Engineer: The target is large ribosomal subunit protein eL20 from a Candidatus Bathyarchaeota archaeon.

Target sequence: METLNVKVFRVAGEVRKPTTKIRFNLRVRSVKAEDAVEQVLSELGGRYKAKRFEIKIERVEEEPQQP

The starting design is an 80-residue minibinder: PSPTQRASMAIVMLLTPFNEAVAMAKSAREGRRMMTREIEIFRRAGLLSPSLLRFFRRQLDLIVGEMERDERIAAGEPPQ

Here is the predicted structure of the unmutated complex.
């Protein structure tokens, strides 16, 4: 199996709670950008009990990969 | 721009008005209407691949569900 279709995405933004803002900058392995964002939204939901409407995605970037 | 760069731009550009629609909506029903309108605007502009369209429809459904749950709590539905 070739692994060249899996990429690393950096997804950054903030969780906006009523009393605080929590910035995040996460790296996830995924095939597509939208799948990477879905993974991040799910992770933040578990980690911070963040509702999806409380999460602002500010940046999604594909990182260079080492061969 | 690469396909990944286009998808990334569409994600940020559309999720931002999603967040704004939720902040402004007075009900989950209004939120659904506003977010549906935003998806249609991007779709008609040719900015959504089938995969992106599915992703945004999923986000819309999940966000509306969160808003509906909040409405039930605010209406005094007892926690379980």
């Amino acid at each position: 199996m070739e692994t060249l279709n899996v990429k690393v995405f950096r997804v950054a933004g903030e969780v906006r709670k009523p009393t605080t803002k929590i910035r995040f900058n996460l790296r996830v392995r995924s095939v597509k950008a939208e799948d990477a964002v879905e993974q991040v939204l799910s992770e933040l939901g578990g980690r911070y009990k963040a509702k999806r409407f409380e999460i602002k995605i500010e940046r999604v970037e594909e990182e260079p990969q080492q061969p | 721009p690469s396909p990944t760069q286009r998808a990334s731009m569409a994600i940020v550009m559309l999720l931002t008005p999603f967040n704004e629609a939720v902040a402004m909506a007075k009900s989950a029903r209004e939120g659904r209407r506003m977010m549906t309108r935003e998806i249609e605007i991007f779709r008609r502009a040719g900015l959504l691949s089938p995969s992106l369209l599915r992703f945004f429809r999923r986000q819309l459904d999940l966000i509306v569900g969160e808003m509906e749950r909040d409405e039930r709590i605010a209406a005094g539905e007892p926690p379980q």

How does it sit?

Analyst: All the structures and binding effects here are computed predictions, not laboratory measurements. The binder uses two helices. On helix 1, Thr4, Ser8, Val12, Leu15, Thr16 and Asn19 follow the target's strands, Ile11 rests against a target helix, and Val22 meets target Phe53. On helix 3, Ser51, Leu52, Phe55, Arg58 and Gln59 gather around target Glu34 and Glu38. Further along, binder Leu62, Ile63, Glu66, Met67 and Asp70 meet target Lys51, Arg52 and Phe53.

Engineer: With that as the parent sequence, characterise the effect of E66Q on binding.

Analyst: Unfavourable: predicted binding suffers greatly. Binder Glu66 hydrogen-bonds to the backbone of target Arg52 and Phe53, whereas glutamine only touches Lys51. Binder Ile63 and Met67 also lose target Phe53. Since glutamine is similar in size, the carboxylate is probably what matters.

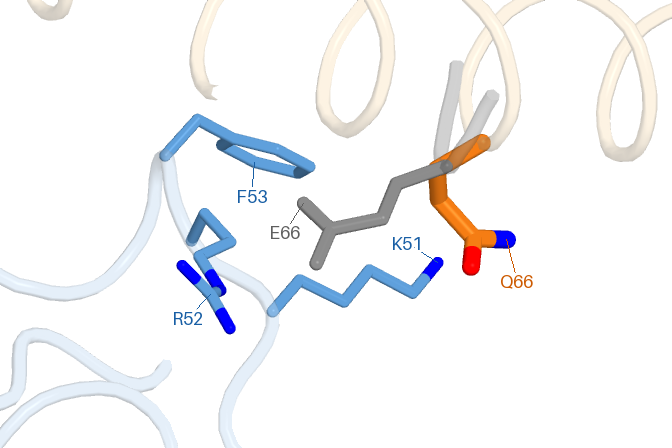
E66Q beside target Lys51, Arg52 and Phe53, with the old side chain gray, the new one orange and target residues blue. Only one of the repeated predictions is pictured each time, with dashes for its possible hydrogen bonds; the text goes by what most predictions agree on, which may be fewer bonds.

Engineer: Is S51A expected to increase affinity?

Analyst: No; a large decrease is expected. Binder Ser51 hydrogen-bonds to target Lys32 and Glu34, and alanine, lacking the hydroxyl, only grazes them. Binder Ile63 and Glu66 lose target Phe53 too, suggesting that the serine helps seat the whole helix.

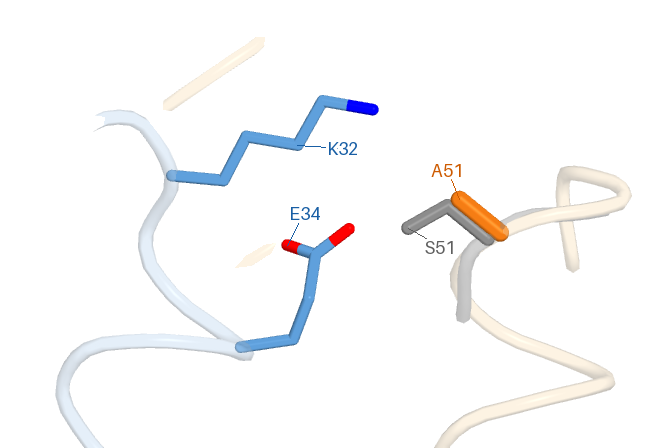
S51A beside target Lys32 and Glu34.

Engineer: If the binder carried R58L, would binding get stronger?

Analyst: No, it is predicted to weaken sharply. Binder Arg58 forms a salt bridge with target Glu38, and the leucine mutant cannot be placed with confidence. That charge pairing seems to outweigh any repulsion from nearby target Arg52.

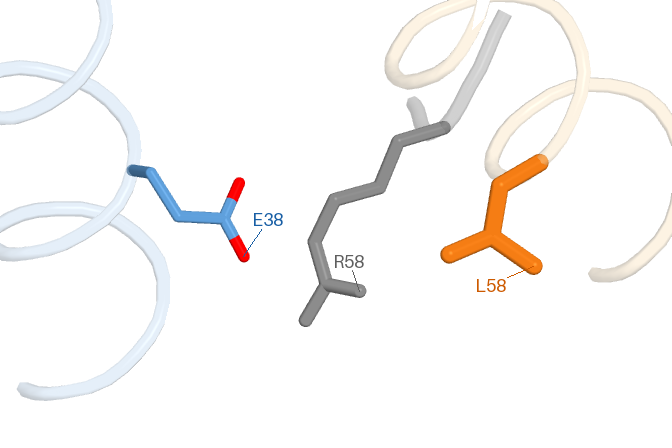
R58L beside target Glu38.

Engineer: Characterise the effect of F55Y.

Analyst: Strongly unfavourable in the prediction. Binder Phe55 lies across target Glu34, Val37 and Glu38, while tyrosine keeps only Glu34. Binder Arg58 loses its salt bridge, and Ile63 leaves target Arg52. The added hydroxyl may keep the ring from settling against this helix.

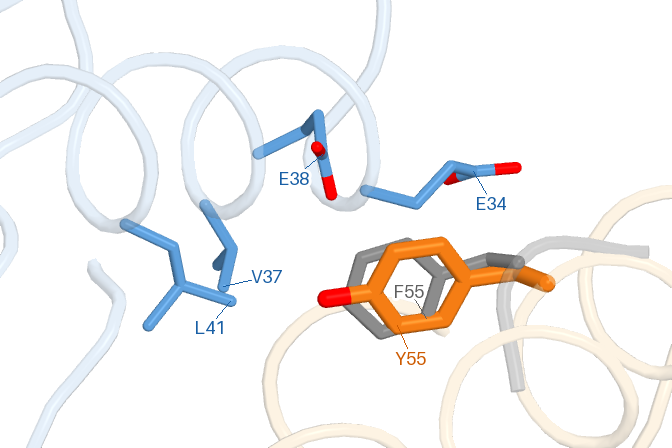
F55Y beside target Glu34, Val37, Glu38 and Leu41.

Engineer: Is N19L with F55I expected to increase affinity?

Analyst: No; a steep decrease is expected, with no reliable binding arrangement. Leucine cannot reproduce binder Asn19's side-chain hydrogen bonding, here to the backbone of target Ile55, and isoleucine lacks binder Phe55's broad ring. Either edit could be responsible.

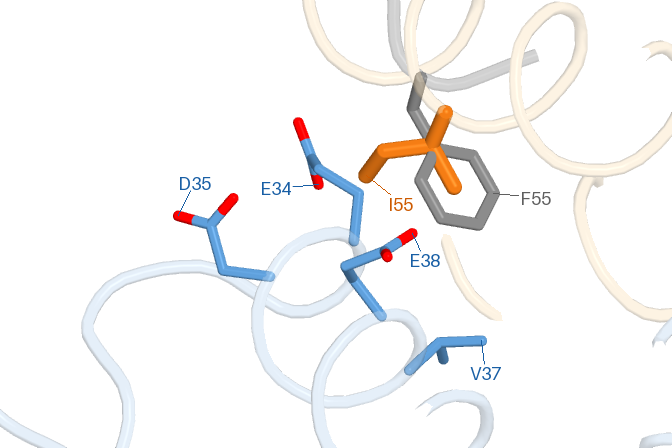
F55I laid onto the parent's pose, beside target Glu34, Asp35, Val37 and Glu38.

Engineer: Would A7V with L52F strengthen binding?

Analyst: No, modelled binding weakens greatly. In the parent, Ala7 skims target Ala33 and Glu34, and binder Leu52 rests on that same glutamate. The mutant's placement is uncertain. Enlarging both side chains may crowd this patch, though their effects cannot be separated.

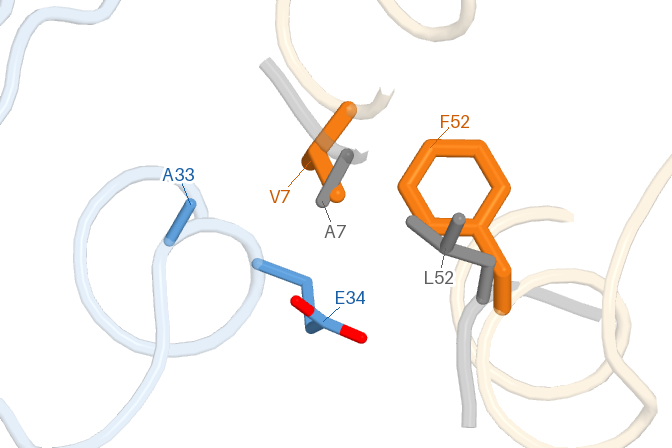
A7V and L52F beside target Ala33 and Glu34.

Engineer: How would you characterise L15F with E66F?

Analyst: Unfavourable: predicted binding suffers badly. Binder Phe15 keeps target Ile57 and adds Leu41, and binder Ser51 and Leu52 gain contacts. But binder Phe66, while touching target Lys51 and Phe53, lacks the glutamate's backbone hydrogen bonds. Binder Asp70's salt bridge and Met67's packing also go. These losses apparently outweigh the gains.

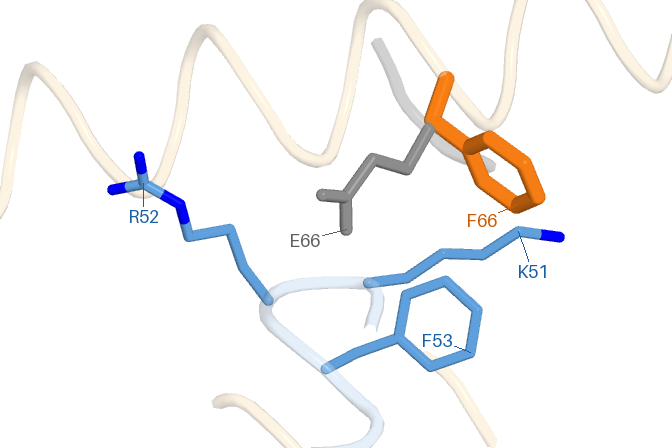
E66F beside target Lys51, Arg52 and Phe53.

Engineer: Is A7M expected to raise affinity?

Analyst: No; a large drop is expected. Despite its length, methionine only brushes target Glu34, as alanine does. Meanwhile, binder Thr4 loses target Lys7 and Phe9, and binder Ile63 loses target Phe53. Bulk here may nudge the binder out of place.

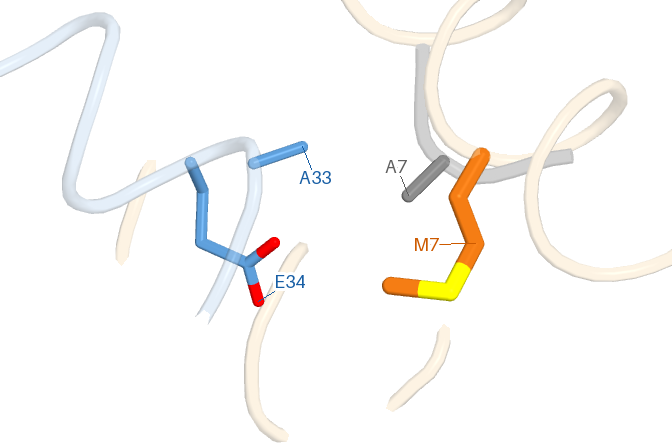
A7M beside target Ala33 and Glu34.

Engineer: If the binder carried I11A and L62A, would it bind more strongly?

Analyst: No, it is predicted to bind far more weakly, with no dependable placement. Binder Ile11 covers target Ala33, Glu34 and Val37, while binder Leu62 leans on target Arg52. Alanines probably leave those surfaces uncovered, but neither edit is isolated.

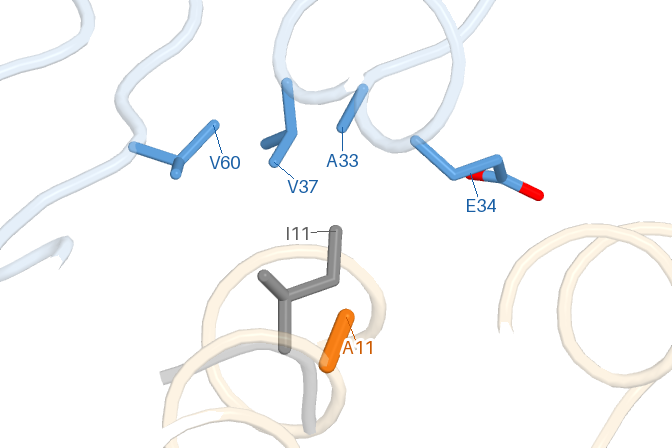
I11A beside target Ala33, Glu34, Val37 and Val60.

Engineer: Characterise F55H together with M67W.

Analyst: Very unfavourable for predicted binding, and the complex becomes uncertain. Histidine offers target Val37 a smaller, more polar ring, while tryptophan adds bulk where binder Met67 meets target Phe53. Either could spoil the fit.

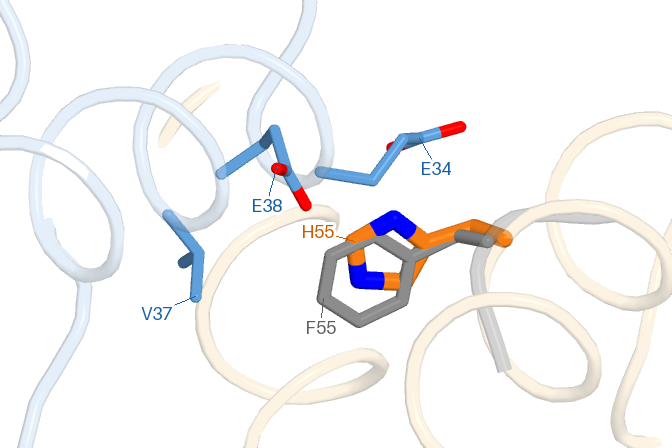
F55H laid onto the parent's pose, beside target Glu34, Val37 and Glu38.

Engineer: Is E66L expected to increase affinity?

Analyst: No; a large decrease is expected, and no convincing arrangement emerges. Leucine's side chain cannot hydrogen-bond to the backbone of target Arg52 and Phe53. As with glutamine and phenylalanine, the missing carboxylate is a plausible cause.

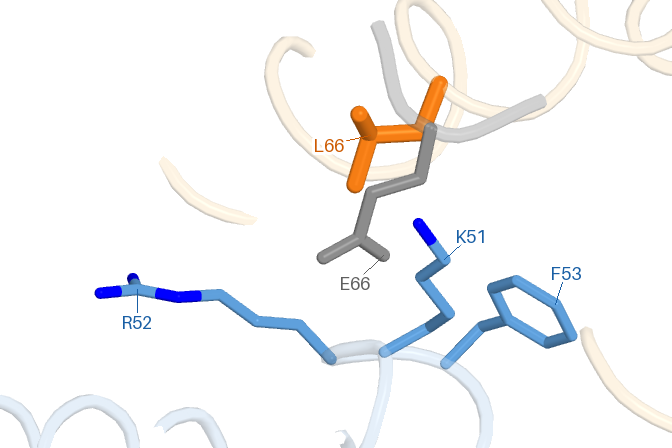
E66L beside target Lys51, Arg52 and Phe53.

Engineer: Would binding get stronger with V22M and F55R?

Analyst: No, computed binding weakens severely, leaving the binder's position in doubt. Methionine lengthens a side chain that already reaches target Phe53. Arginine might seem suited to target Glu34 and Glu38, but it sacrifices the nonpolar ring over Val37. Each edit's share is unknown.

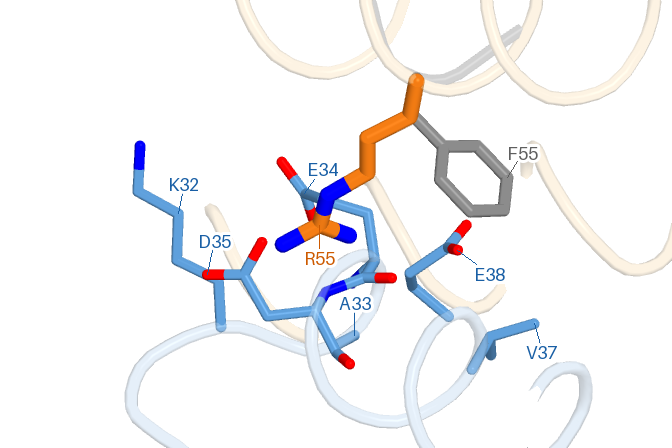
F55R laid onto the parent's pose, with target residues including Glu34, Val37 and Glu38.

Engineer: Characterise the effect of L52Y.

Analyst: Unfavourable: predicted binding suffers. Tyrosine touches target Glu34 as leucine does, but binder Phe55 loses target Glu38, and binder Thr4 loses its hydrogen bond to target Lys7. The larger side chain may disturb the surrounding fit.

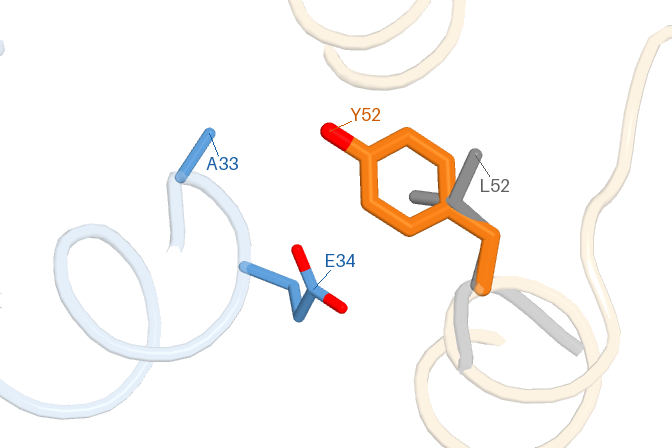
L52Y beside target Ala33 and Glu34.

Engineer: Is T4Y expected to increase affinity?

Analyst: No; a major decrease is expected. Binder Thr4 hydrogen-bonds to target Lys7 and Glu62 and nestles against Phe9. Tyrosine makes no lasting contact, and binder Ile63 and Met67 lose packing too. The site seems to suit a small polar residue.

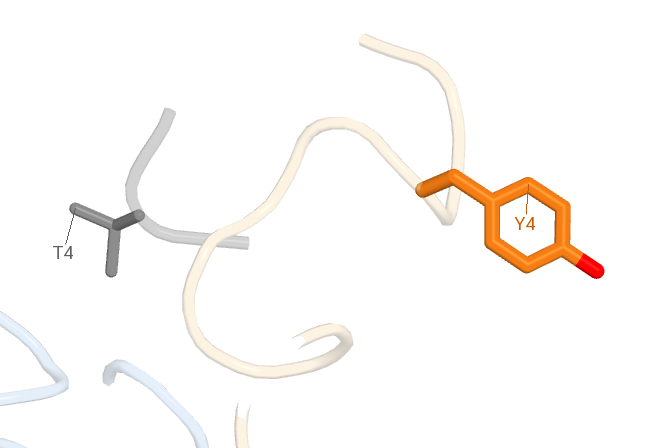
T4Y with the old binder laid onto the new pose and no target residue close enough to draw.

Engineer: If the binder carried M9R, would binding get stronger?

Analyst: Yes, it is predicted to get stronger, and this mutant becomes the parent sequence. Neither methionine nor arginine at this helix 1 position touches the target consistently, so the contacts do not explain the gain.

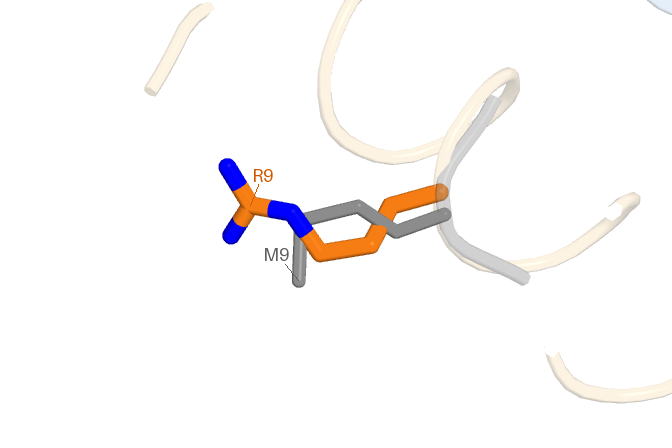
M9R, with no target residue close enough to draw.

Engineer: Characterise P17K with E77L on that parent.

Analyst: Favourable: predicted binding improves, and both edits join M9R in the parent sequence. Binder position 17 is in helix 1 and position 77 in a loop, and neither steadily engages the target before or after. Replacing proline might stabilise the helix, but neither edit can be credited alone.

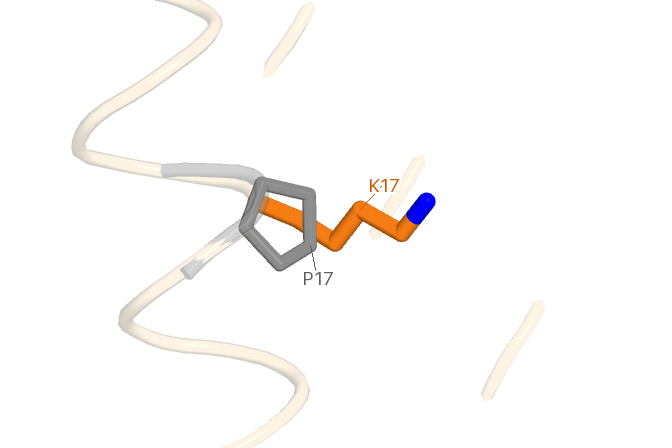
P17K, with no target residue close enough to draw.

Engineer: Is L52K with I63R expected to increase affinity?

Analyst: No; a large decrease is expected. Binder Lys52 gains a salt bridge to target Glu34, but the binder sits differently. Its Ile63 packs against target Arg52 and Phe53 in the parent, whereas arginine meets target Lys56 and hydrogen-bonds to Ile57's backbone. The new polar contacts apparently cannot replace the original fit.

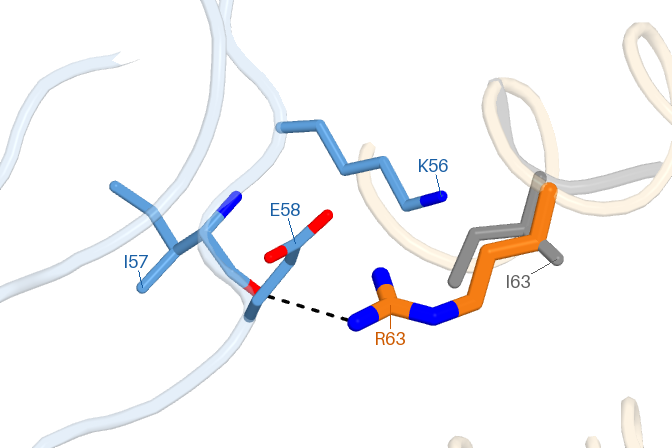
I63R with the old binder laid onto the new pose, beside target Lys56, Ile57 and Glu58.

Engineer: Would P3E with S8G make binding stronger?

Analyst: No, predicted binding stays about the same, and the parent sequence is kept. Binder position 3 has no stable target contact either way. Binder Ser8 rests on target Val60, while glycine only grazes Val60 and Ala33, and binder Arg54 comes near the like-charged target Lys32. The serine's packing may be dispensable.

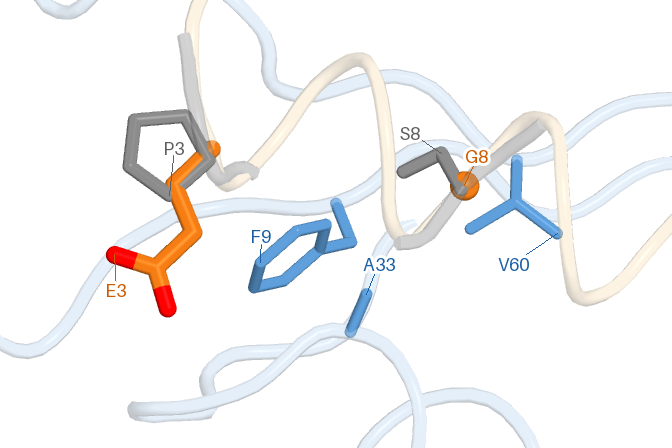
S8G and P3E with target Phe9, Ala33 and Val60.

Engineer: Characterise the effect of T16M with D70Y.

Analyst: Unfavourable: modelled binding suffers greatly. Binder Thr16's hydrogen bond to target Lys56 disappears, and binder position 70 trades its salt bridge with target Lys51 for packing against Phe53. The binder shifts position, perhaps because both polar links are lost together.

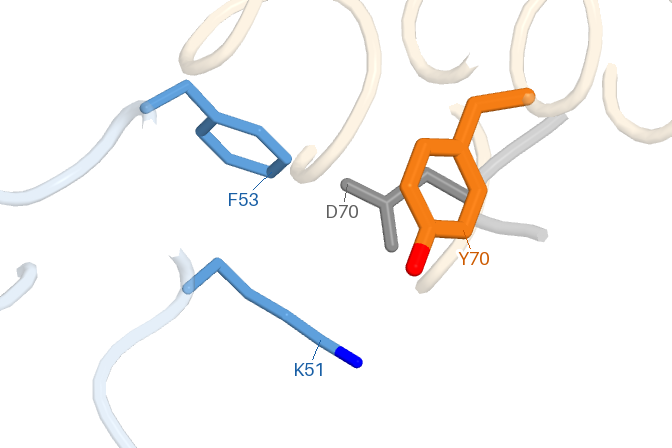
D70Y beside target Lys51 and Phe53.

Engineer: Which design is best overall?

Analyst: The one carrying M9R, P17K and E77L: PSPTQRASRAIVMLLTKFNEAVAMAKSAREGRRMMTREIEIFRRAGLLSPSLLRFFRRQLDLIVGEMERDERIAAGLPPQ

It is predicted to bind far better than the starting design, through a confidently modelled and largely unchanged interface.

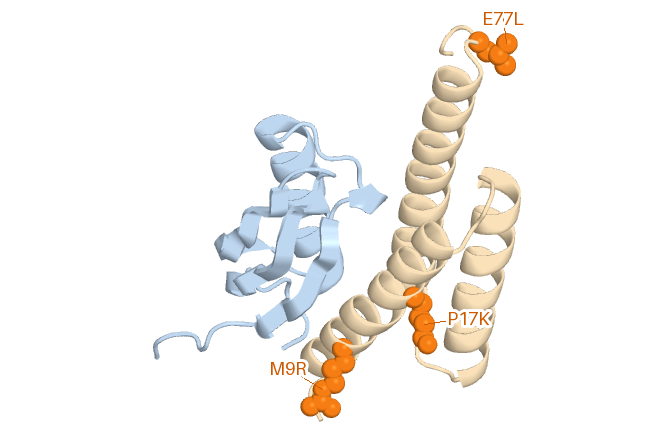
The final complex, with the target pale blue, the binder pale orange and the M9R, P17K and E77L side chains as orange spheres.

Engineer: What does this target want from a binder?

Analyst: The predictions favour close packing held by specific polar contacts. Single edits make the clearest case for binder Glu66's carboxylate against the backbone of target Arg52 and Phe53, binder Arg58's positive charge beside target Glu38, and binder Phe55's plain aromatic ring over target Val37. They also favour small hydroxyl side chains at binder positions 4 and 51, alanine at 7 and leucine at 52.

Paired edits suggest, less firmly, keeping the binder's nonpolar Ile11, Leu62 and Ile63 and its polar Thr16, Asn19 and Asp70. Avoid adding bulk near target Ala33 and Glu34, or trading hydrogen bonds and salt bridges for hydrophobic surface. The predicted gains come from preserving this interface and editing positions outside it.